Ranking antibody variants against a DUF3892 protein

An arginine stands out from a strand of the DUF3892 domain-containing protein from Thermaceae, and both chains of an antibody Fv meet around it. Its charged tip can form salt bridges and hydrogen bonds, while its long stem offers a surface for packing.

The target sequence: MFGFFSKRDEHVQSEGDRAFLVRVRTTKSGEVVQLRLTKGGEISSSEEGGYYVRKAIVAPKSLDRAVLEIWFDRGYKPKRKEVEGGELVPIREWE

The starting antibody: VH: EVQLVQSGAEVKKPGSSVKVSCKASGYTFSDSIISWVRQAPGQGLEWMGEIILYYDAAYYAQKFQGRVTITADESTSTAYMELSSLRSEDTAVYYCARVDISGGFVLAYWGQGTLVTVSS VL: NFMLTQPHSVSESPGKTVTISCTRSSGDISGGFVQWYQQRPGSAPTTVIYRADERASGVPDRFSGSIDSSSNSASLTISGLKTEDEADYYCQSLDYLNNENVFGGGTKLTVL

Backbone model:
Amino acid sequence: MFGFFSKRDEHVQSEGDRAFLVRVRTTKSGEVVQLRLTKGGEISSSEEGGYYVRKAIVAPKSLDRAVLEIWFDRGYKPKRKEVEGGELVPIREWE
Amino acid sequence: EVQLVQSGAEVKKPGSSVKVSCKASGYTFSDSIISWVRQAPGQGLEWMGEIILYYDAAYYAQKFQGRVTITADESTSTAYMELSSLRSEDTAVYYCARVDISGGFVLAYWGQGTLVTVSS
Amino acid sequence: NFMLTQPHSVSESPGKTVTISCTRSSGDISGGFVQWYQQRPGSAPTTVIYRADERASGVPDRFSGSIDSSSNSASLTISGLKTEDEADYYCQSLDYLNNENVFGGGTKLTVL
Repeated sequence: MFGFFSKRDEHVQSEGDRAFLVRVRTTKSGEVVQLRLTKGGEISSSEEGGYYVRKAIVAPKSLDRAVLEIWFDRGYKPKRKEVEGGELVPIREWE
Repeated sequence: EVQLVQSGAEVKKPGSSVKVSCKASGYTFSDSIISWVRQAPGQGLEWMGEIILYYDAAYYAQKFQGRVTITADESTSTAYMELSSLRSEDTAVYYCARVDISGGFVLAYWGQGTLVTVSS
Repeated sequence: NFMLTQPHSVSESPGKTVTISCTRSSGDISGGFVQWYQQRPGSAPTTVIYRADERASGVPDRFSGSIDSSSNSASLTISGLKTEDEADYYCQSLDYLNNENVFGGGTKLTVL
């Protein structure tokens, strides 16, 4: 298996060729918020190559706050994912 | 340019209420979060609560729950903070601030402050 | 809730470097972004550092922020001190479990 083209990410789902979907569960209430992250919109290029997104969240029902960060390689593969005030929901747990 | 202009200084008696206004300009008011922070003379900064305008919802620090009410009037781009049952220890400068969500919820722009004096 | 502890005061000579610490009492300092505000006498606070190490617009690059996980603290470092840097400095972080902003007690910087 060739790792650079074959691995699926546990938390980051492709939506066509221009966007990704993620779900964040907030720590305090457990409210789940879905985010759409667009290439060239929310996701920016970095000077070192690759891409980065930082998305601050206020959950609409609970008003819980969280911050999502994702670092991508040059192929838009997630290298590192961090959430403050919450956790990423594995795609297998999406209804 | 983002600006937050607050109402003028007030002198209040113990047991009364005060309502401080914060008029915003230079940005889309309805898409923002306005936070309230106070500072007693010679003391540090103390967060009181905030209003999330795009949800029309306010959230208060536990210390002030039941005494503080934060509201807004979108037609005038003005936020309000009302503090009830005033005591001498409520003497402070009261600030409003616009929260920058993309900056990690930093209080990015501050009003000039409103001195509230509670005299016995 | 956690507390953020700062030294009450620090002083240093013009042209030198000062570091102001901000220590978190419980939970990891890296578990929330640390902001730094400057407040000159008689003025409202202004942002100098956000997200631990990002300078706000118009802030000179002699201001920098950092995190030290081993001491569970954040630091504001000001190099090339100028007399205009004399102010109170506050750190702040968000308590995600209680949805509250927590401020440090503040540090008075004197430039001698």

That arginine is target Arg65, paired at the start with heavy Glu50. Antibody residues are marked heavy or light, and numbering runs sequentially along each chain. Every structure here, and every shift in binding, is a computed prediction that no measurement has checked. Each round edits the current lead, initially the starting antibody, and is ranked against it.

What happens when heavy p.Ile33Glu is combined with heavy p.Phe105Ile? Heavy Ile33 grazes target Val58, while heavy Phe105 rests against target Ala56, Val58, Arg65 and Val67. The variant ranks far worse and yields no reliable pose. Losing the ring or placing a charge near a valine could be responsible, and the pair cannot tell us which.

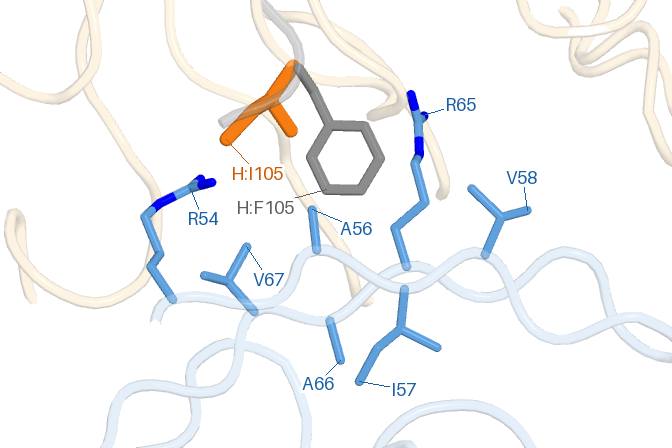
Heavy p.Phe105Ile is laid onto the earlier pose, with the old side chain gray, the new one orange and target residues, including Ala56, Val58, Arg65 and Val67, blue. Here and below, any dashes link polar atoms that lie close in one sampled model; only those that persist from model to model count as bonds in the text.

How about heavy p.Tyr55Phe with heavy p.Ser102Asp? The tyrosine hydrogen-bonds to the backbone of target Val58 and lies against Val58 and Pro60, and the serine's backbone bonds to target Arg54. This pair ranks far worse, with no dependable model of the complex. Phenylalanine lacks the hydroxyl for the tyrosine's bond, a plausible cost, though the aspartate may contribute.

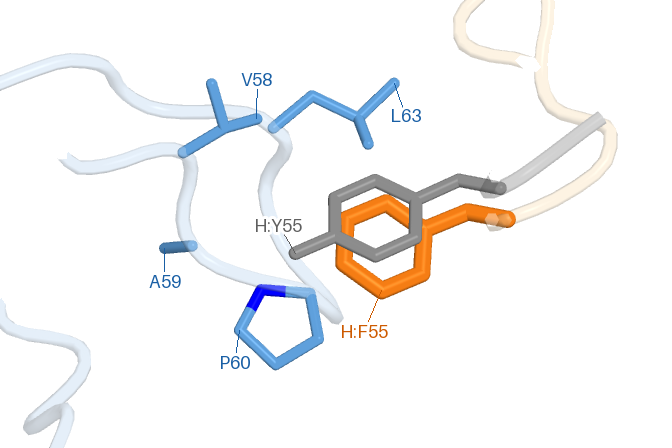
Heavy p.Tyr55Phe is shown beside target Val58, Ala59, Pro60 and Leu63.

On the other chain, what do you expect of light p.Tyr96Glu with light p.Asn101Tyr? Light Tyr96 covers target Arg65, Ala66, Glu84 and Gly85, whereas light Asn101 only brushes Arg65. The result ranks far worse and cannot be placed with confidence. An acid replacing a ring near target Glu84 may be unwelcome, as may the added bulk at light 101.

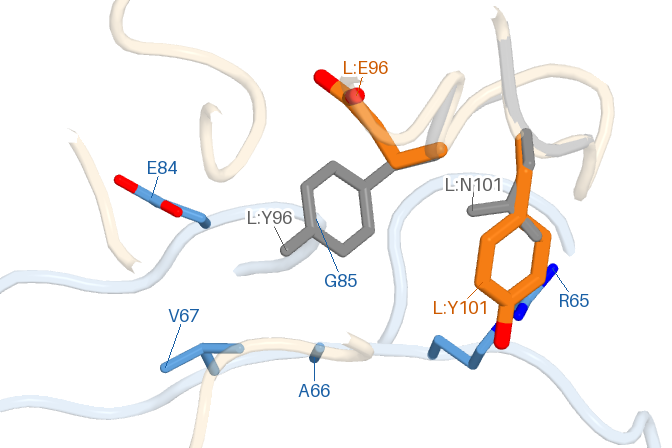
Light p.Tyr96Glu and p.Asn101Tyr are overlaid on the earlier pose near target Arg65, Ala66, Glu84 and Gly85.

What does heavy p.Phe105Met do alone? It replaces the ring lying across target Ala56, Val58, Arg65 and Val67 with a flexible, still hydrophobic chain. It ranks worse. There is no trustworthy pose to inspect, but the result suggests that this patch favors phenylalanine's shape as well as its greasiness.

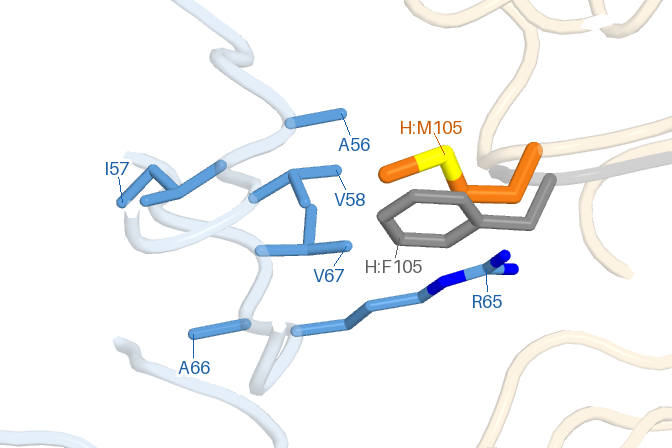
Heavy p.Phe105Met appears with target Ala56, Val58, Arg65 and Val67.

Where does heavy p.Tyr55Phe land when joined by light p.Tyr96Pro? The heavy tyrosine meets target Val58 and Pro60, and the light one spans target Arg65, Ala66, Glu84 and Gly85. Together the edits rank worse, and their contacts are uncertain. One removes a hydroxyl, while the other removes an aromatic ring and constrains the backbone, so either could carry the cost.

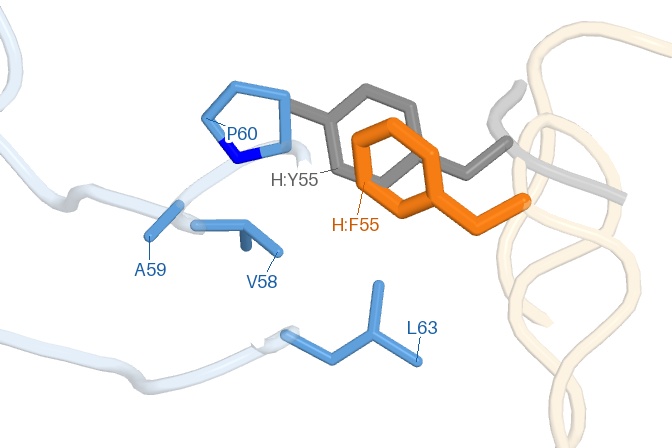
Target Val58, Pro60 and Leu63 are drawn around heavy p.Tyr55Phe.

Suppose rings are traded for other rings, through heavy p.Tyr55His and heavy p.Phe105Trp? The old residues share target Val58, with the tyrosine also reaching Pro60 and the phenylalanine Ala56, Arg65 and Val67. The design ranks far worse, and no convincing pose emerges. Aromatic character alone seems insufficient: histidine may fall short of the backbone bond, or tryptophan may crowd its patch.

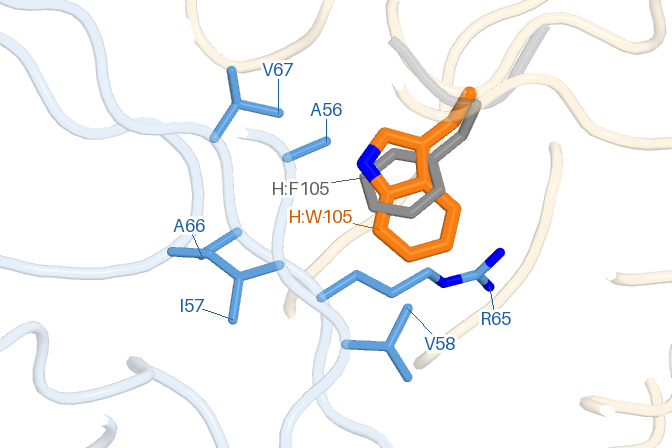
Heavy p.Phe105Trp is superimposed on the earlier pose by target Ala56, Val58, Arg65 and Val67.

What follows from heavy p.Ala58Leu plus light p.Asn99Trp? The alanine just reaches target Leu63. The asparagine hydrogen-bonds to target Asp64 and the Leu63 backbone, and through its own backbone to Arg65. This variant ranks far worse, leaving no reliable structure. Tryptophan probably cannot reproduce that compact polar network, although the larger leucine is not cleared of blame.

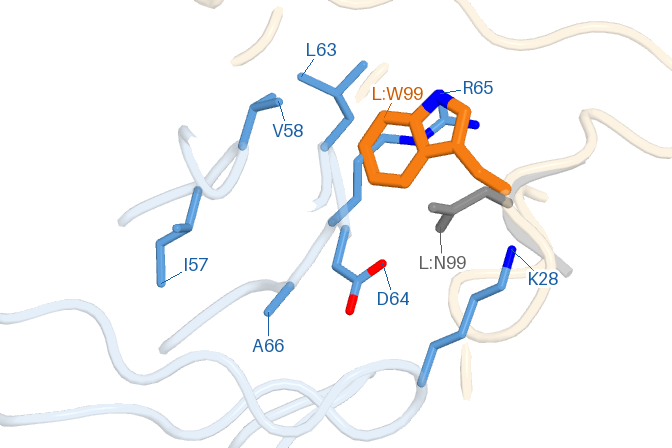
Light p.Asn99Trp is set on the earlier pose near target Leu63, Asp64 and Arg65.

Does it matter if one hydroxyl is added and another removed, with heavy p.Ala57Ser and heavy p.Tyr59Phe? The alanine sits against target Leu63, and the tyrosine hydrogen-bonds to target Lys28. The pair ranks worse. Without a secure pose, we can only infer a penalty for losing the lysine bond, for putting a polar group beside leucine, or both.

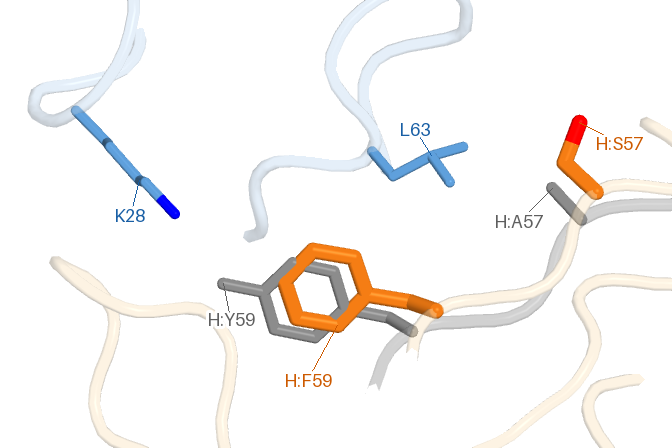
Heavy p.Ala57Ser and p.Tyr59Phe are shown with target Lys28 and Leu63.

How does heavy p.Phe105Met fare alongside light p.Asn99Gly? The phenylalanine covers the patch around target Val58 and Val67, and the asparagine bonds along target Leu63, Asp64 and Arg65. The combination ranks far worse, with its placement unresolved. Since methionine alone costs less, the glycine appears to add harm, perhaps by deleting side-chain hydrogen bonds and loosening the loop.

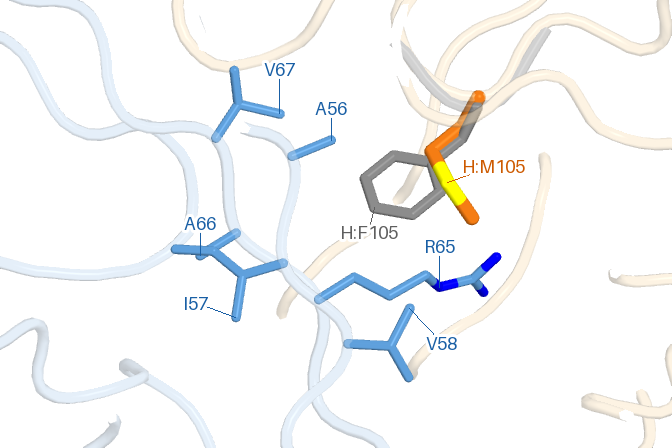
Heavy p.Phe105Met is laid over the earlier pose beside target Ala56, Val58, Arg65 and Val67.

What would you predict for heavy p.Ile101Glu, which puts an acid where isoleucine leans on target Ala56? It ranks far better and becomes the current lead. The glutamate only skims target Ala56 and Val58, while light Asn99 exchanges its hydrogen bond to target Asp64 for one to Arg65. These contacts do not readily explain so large a gain. A negative charge may suit a neighborhood holding target Arg54 and light Arg51, but no salt bridge is modelled for it.

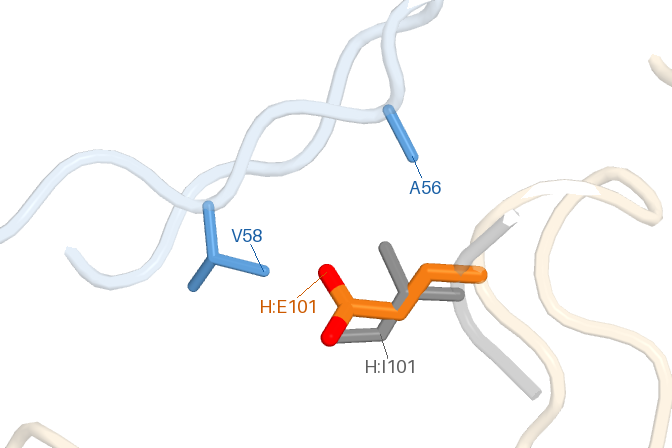
Heavy p.Ile101Glu is drawn next to target Ala56 and Val58.

And light p.Leu97Ile, which moves the branch point of a side chain resting on target Thr27? It ranks about the same, so the current lead keeps its leucine. The isoleucine makes only glancing contact with target Thr27 and Lys28, suggesting that close packing here contributes little.

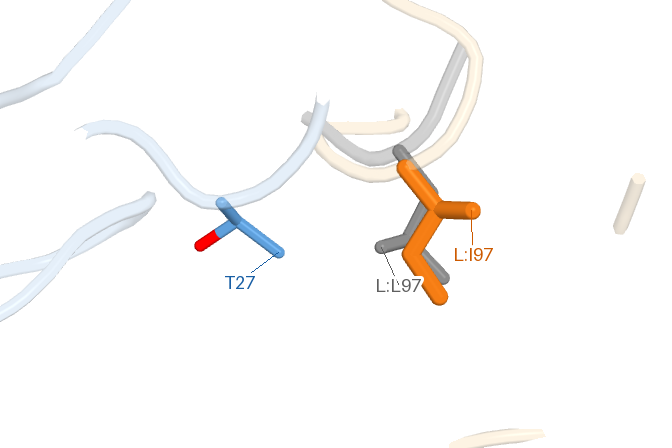
Light p.Leu97Ile is seen beside target Thr27.

What comes of light p.Tyr96Asn, a small amide in place of the ring over target Arg65, Ala66, Glu84 and Gly85? The variant ranks far worse. The asparagine merely brushes target Lys28, Leu63, Asp64 and Arg65, and the interface shifts. Light Phe33 gains packing with target Arg65 and Ala66, and light Arg51 forms a salt bridge with target Glu84. However, heavy Ala57, Tyr59 and Phe105 lose their respective contacts with target Leu63, Lys28 and Val67. The tyrosine may therefore help position both chains.

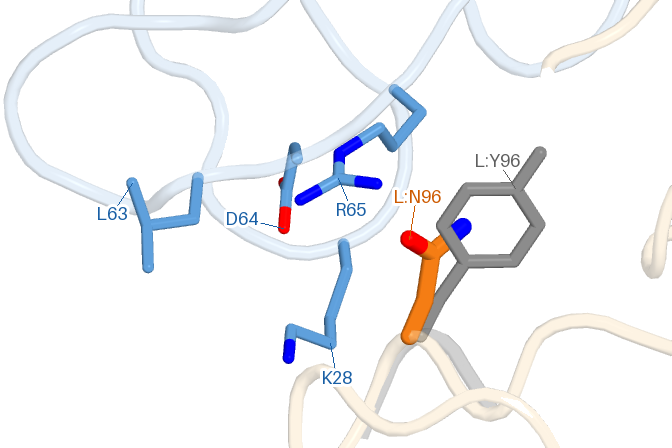
Light p.Tyr96Asn is shown near target Lys28, Leu63, Asp64 and Arg65, with the old binder laid onto the new pose.

What if heavy p.Ser102Gly accompanies light p.Gly32Ser? The heavy serine bonds through its backbone to target Arg54, and the light glycine grazes target Glu84. This design ranks better, and both edits pass into the current lead. The backbone bond survives, and the new light serine still scarcely meets Glu84. The contacts leave the gain unexplained; altered loop flexibility is possible, but neither edit can be credited alone.

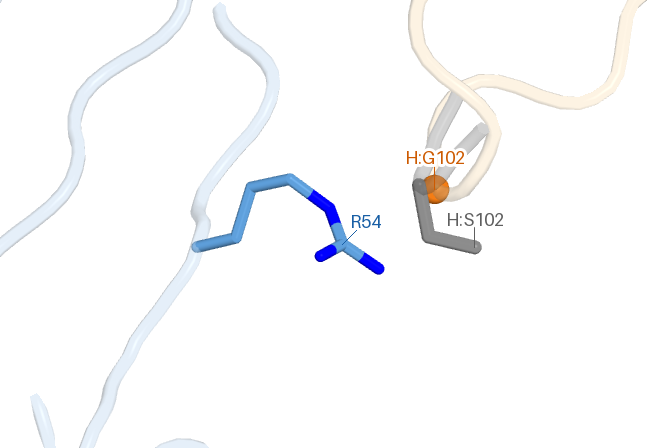
Heavy p.Ser102Gly appears beside target Arg54.

How do heavy p.Gly102Asn and light p.Leu97Asn compare with that? The glycine holds the backbone bond to target Arg54, and the leucine now only skims target Thr27 and Lys28. The pair ranks better and is carried forward. Both asparagines keep their predecessors' contacts, while light Asn99 gains a hydrogen bond to the backbone of target Arg65. That bond might account for the gain, though we cannot assign it to either edit.

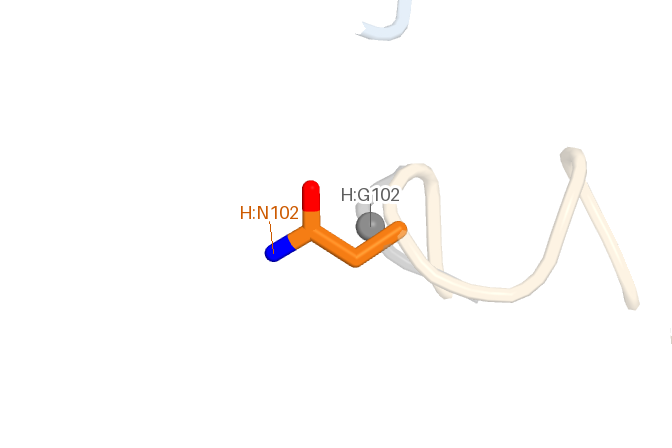
Heavy p.Gly102Asn is shown with no target residue near enough to draw.

What about a positive charge from light p.Tyr96Lys? In the current lead, the tyrosine lies against target Arg65, Glu84 and Gly85 and also hydrogen-bonds to Glu84. Lysine ranks far worse and gives no dependable pose. It could in principle pair with the glutamate, but it lacks the broad ring that likely suits this surface, and it may be repelled by Arg65.

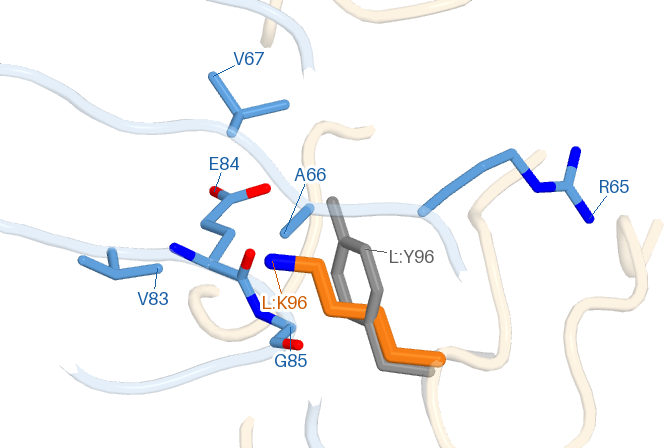
Light p.Tyr96Lys is placed on the earlier pose near target Arg65, Glu84 and Gly85.

Which way does light p.Ser32Arg go, given that the serine hardly reaches target Glu84? It ranks worse, and the serine stays. The arginine does pack against target Glu69 and Glu84 and forms salt bridges with both and with Glu82. Heavy Asn102 also gains a bond to the target Ala56 backbone, and light Arg51 a salt bridge to Glu69. Yet light Phe33 and Tyr96 lose their hydrogen bonds to target Glu84, and light Asn99 its bond to the Arg65 backbone. Salt bridges must compete with water, and these may not repay the bonds they displace.

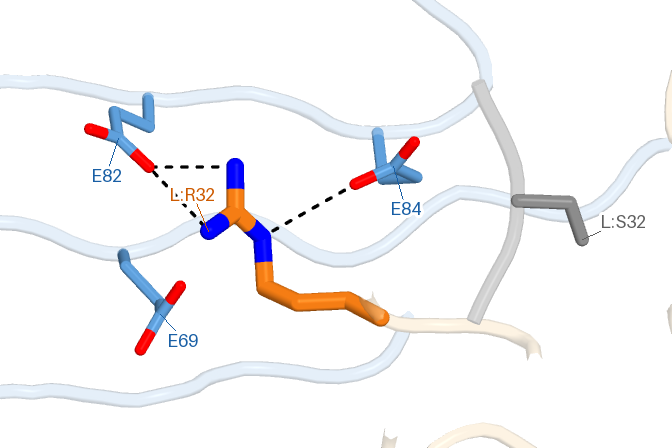
Light p.Ser32Arg is drawn with target Glu69, Glu82 and Glu84, the old binder overlaid on the new pose.

What is the effect of heavy p.Tyr55Val, where the tyrosine bonds to the target Val58 backbone and covers Val58 and Pro60? The edit ranks far worse and is dropped. Valine retains only the Pro60 contact. Heavy Tyr54 comes against target Val58 and light Glu54 forms a salt bridge with target Arg54, but light Asn99 loses its bond to the target Arg65 backbone. Tyrosine's reach and hydroxyl probably both matter, consistent with the earlier pairs containing phenylalanine or histidine here.

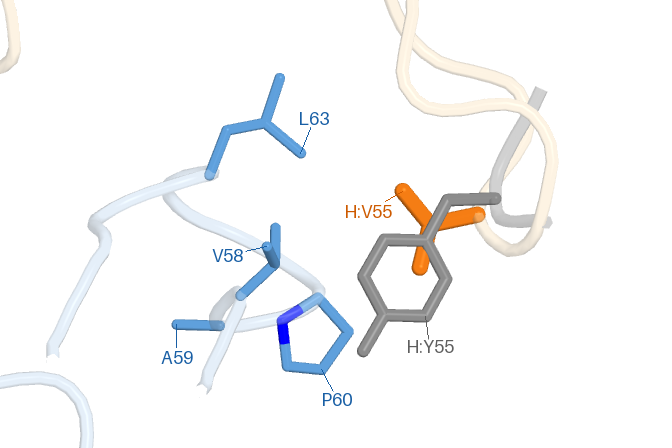
Heavy p.Tyr55Val is pictured with target Val58, Ala59, Pro60 and Leu63.

The best design overall comes from the fourteenth round and ranks far better than the start in predicted binding. It differs from the start by heavy p.Ile101Glu, heavy p.Ser102Asn, light p.Gly32Ser and light p.Leu97Asn.

Its sequence: VH: EVQLVQSGAEVKKPGSSVKVSCKASGYTFSDSIISWVRQAPGQGLEWMGEIILYYDAAYYAQKFQGRVTITADESTSTAYMELSSLRSEDTAVYYCARVDENGGFVLAYWGQGTLVTVSS VL: NFMLTQPHSVSESPGKTVTISCTRSSGDISGSFVQWYQQRPGSAPTTVIYRADERASGVPDRFSGSIDSSSNSASLTISGLKTEDEADYYCQSLDYNNNENVFGGGTKLTVL

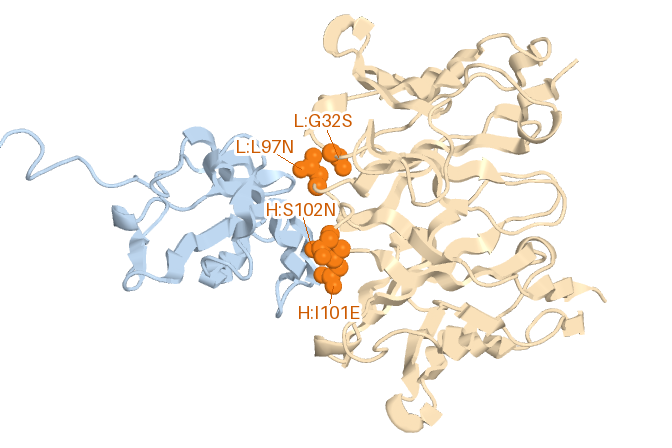
The whole final complex shows the target in pale blue and the antibody in pale orange, with side chains that differ from the start as orange spheres.

So what does this target want from a binder? The predictions favor surrounding target Arg65 with well-fitted rings and polar partners. That means phenylalanine at heavy 105 over target Ala56, Val58 and Val67, tyrosine at light 96 reaching to target Glu84, and asparagine at light 99 bonding along the strand. Nearby, they favor tyrosine at heavy 55 for target Val58 and Pro60. Heavy Ala57 and Tyr59, beside target Leu63 and Lys28, are supported as a pair. Heavy Glu50 and light Phe33 and Leu94 also contribute modelled contacts, though no round tests them.

The room for change lies where side chains touch lightly. The predictions favor glutamate at heavy 101 and, on the evidence of paired edits, small polar residues at light 32 and 97, with an asparagine at heavy 102 that preserves the backbone bond to target Arg54. They disfavor reshaping the central aromatic residues, replacing light Asn99, or giving up well-placed hydrogen bonds to gain salt bridges with the target's glutamates.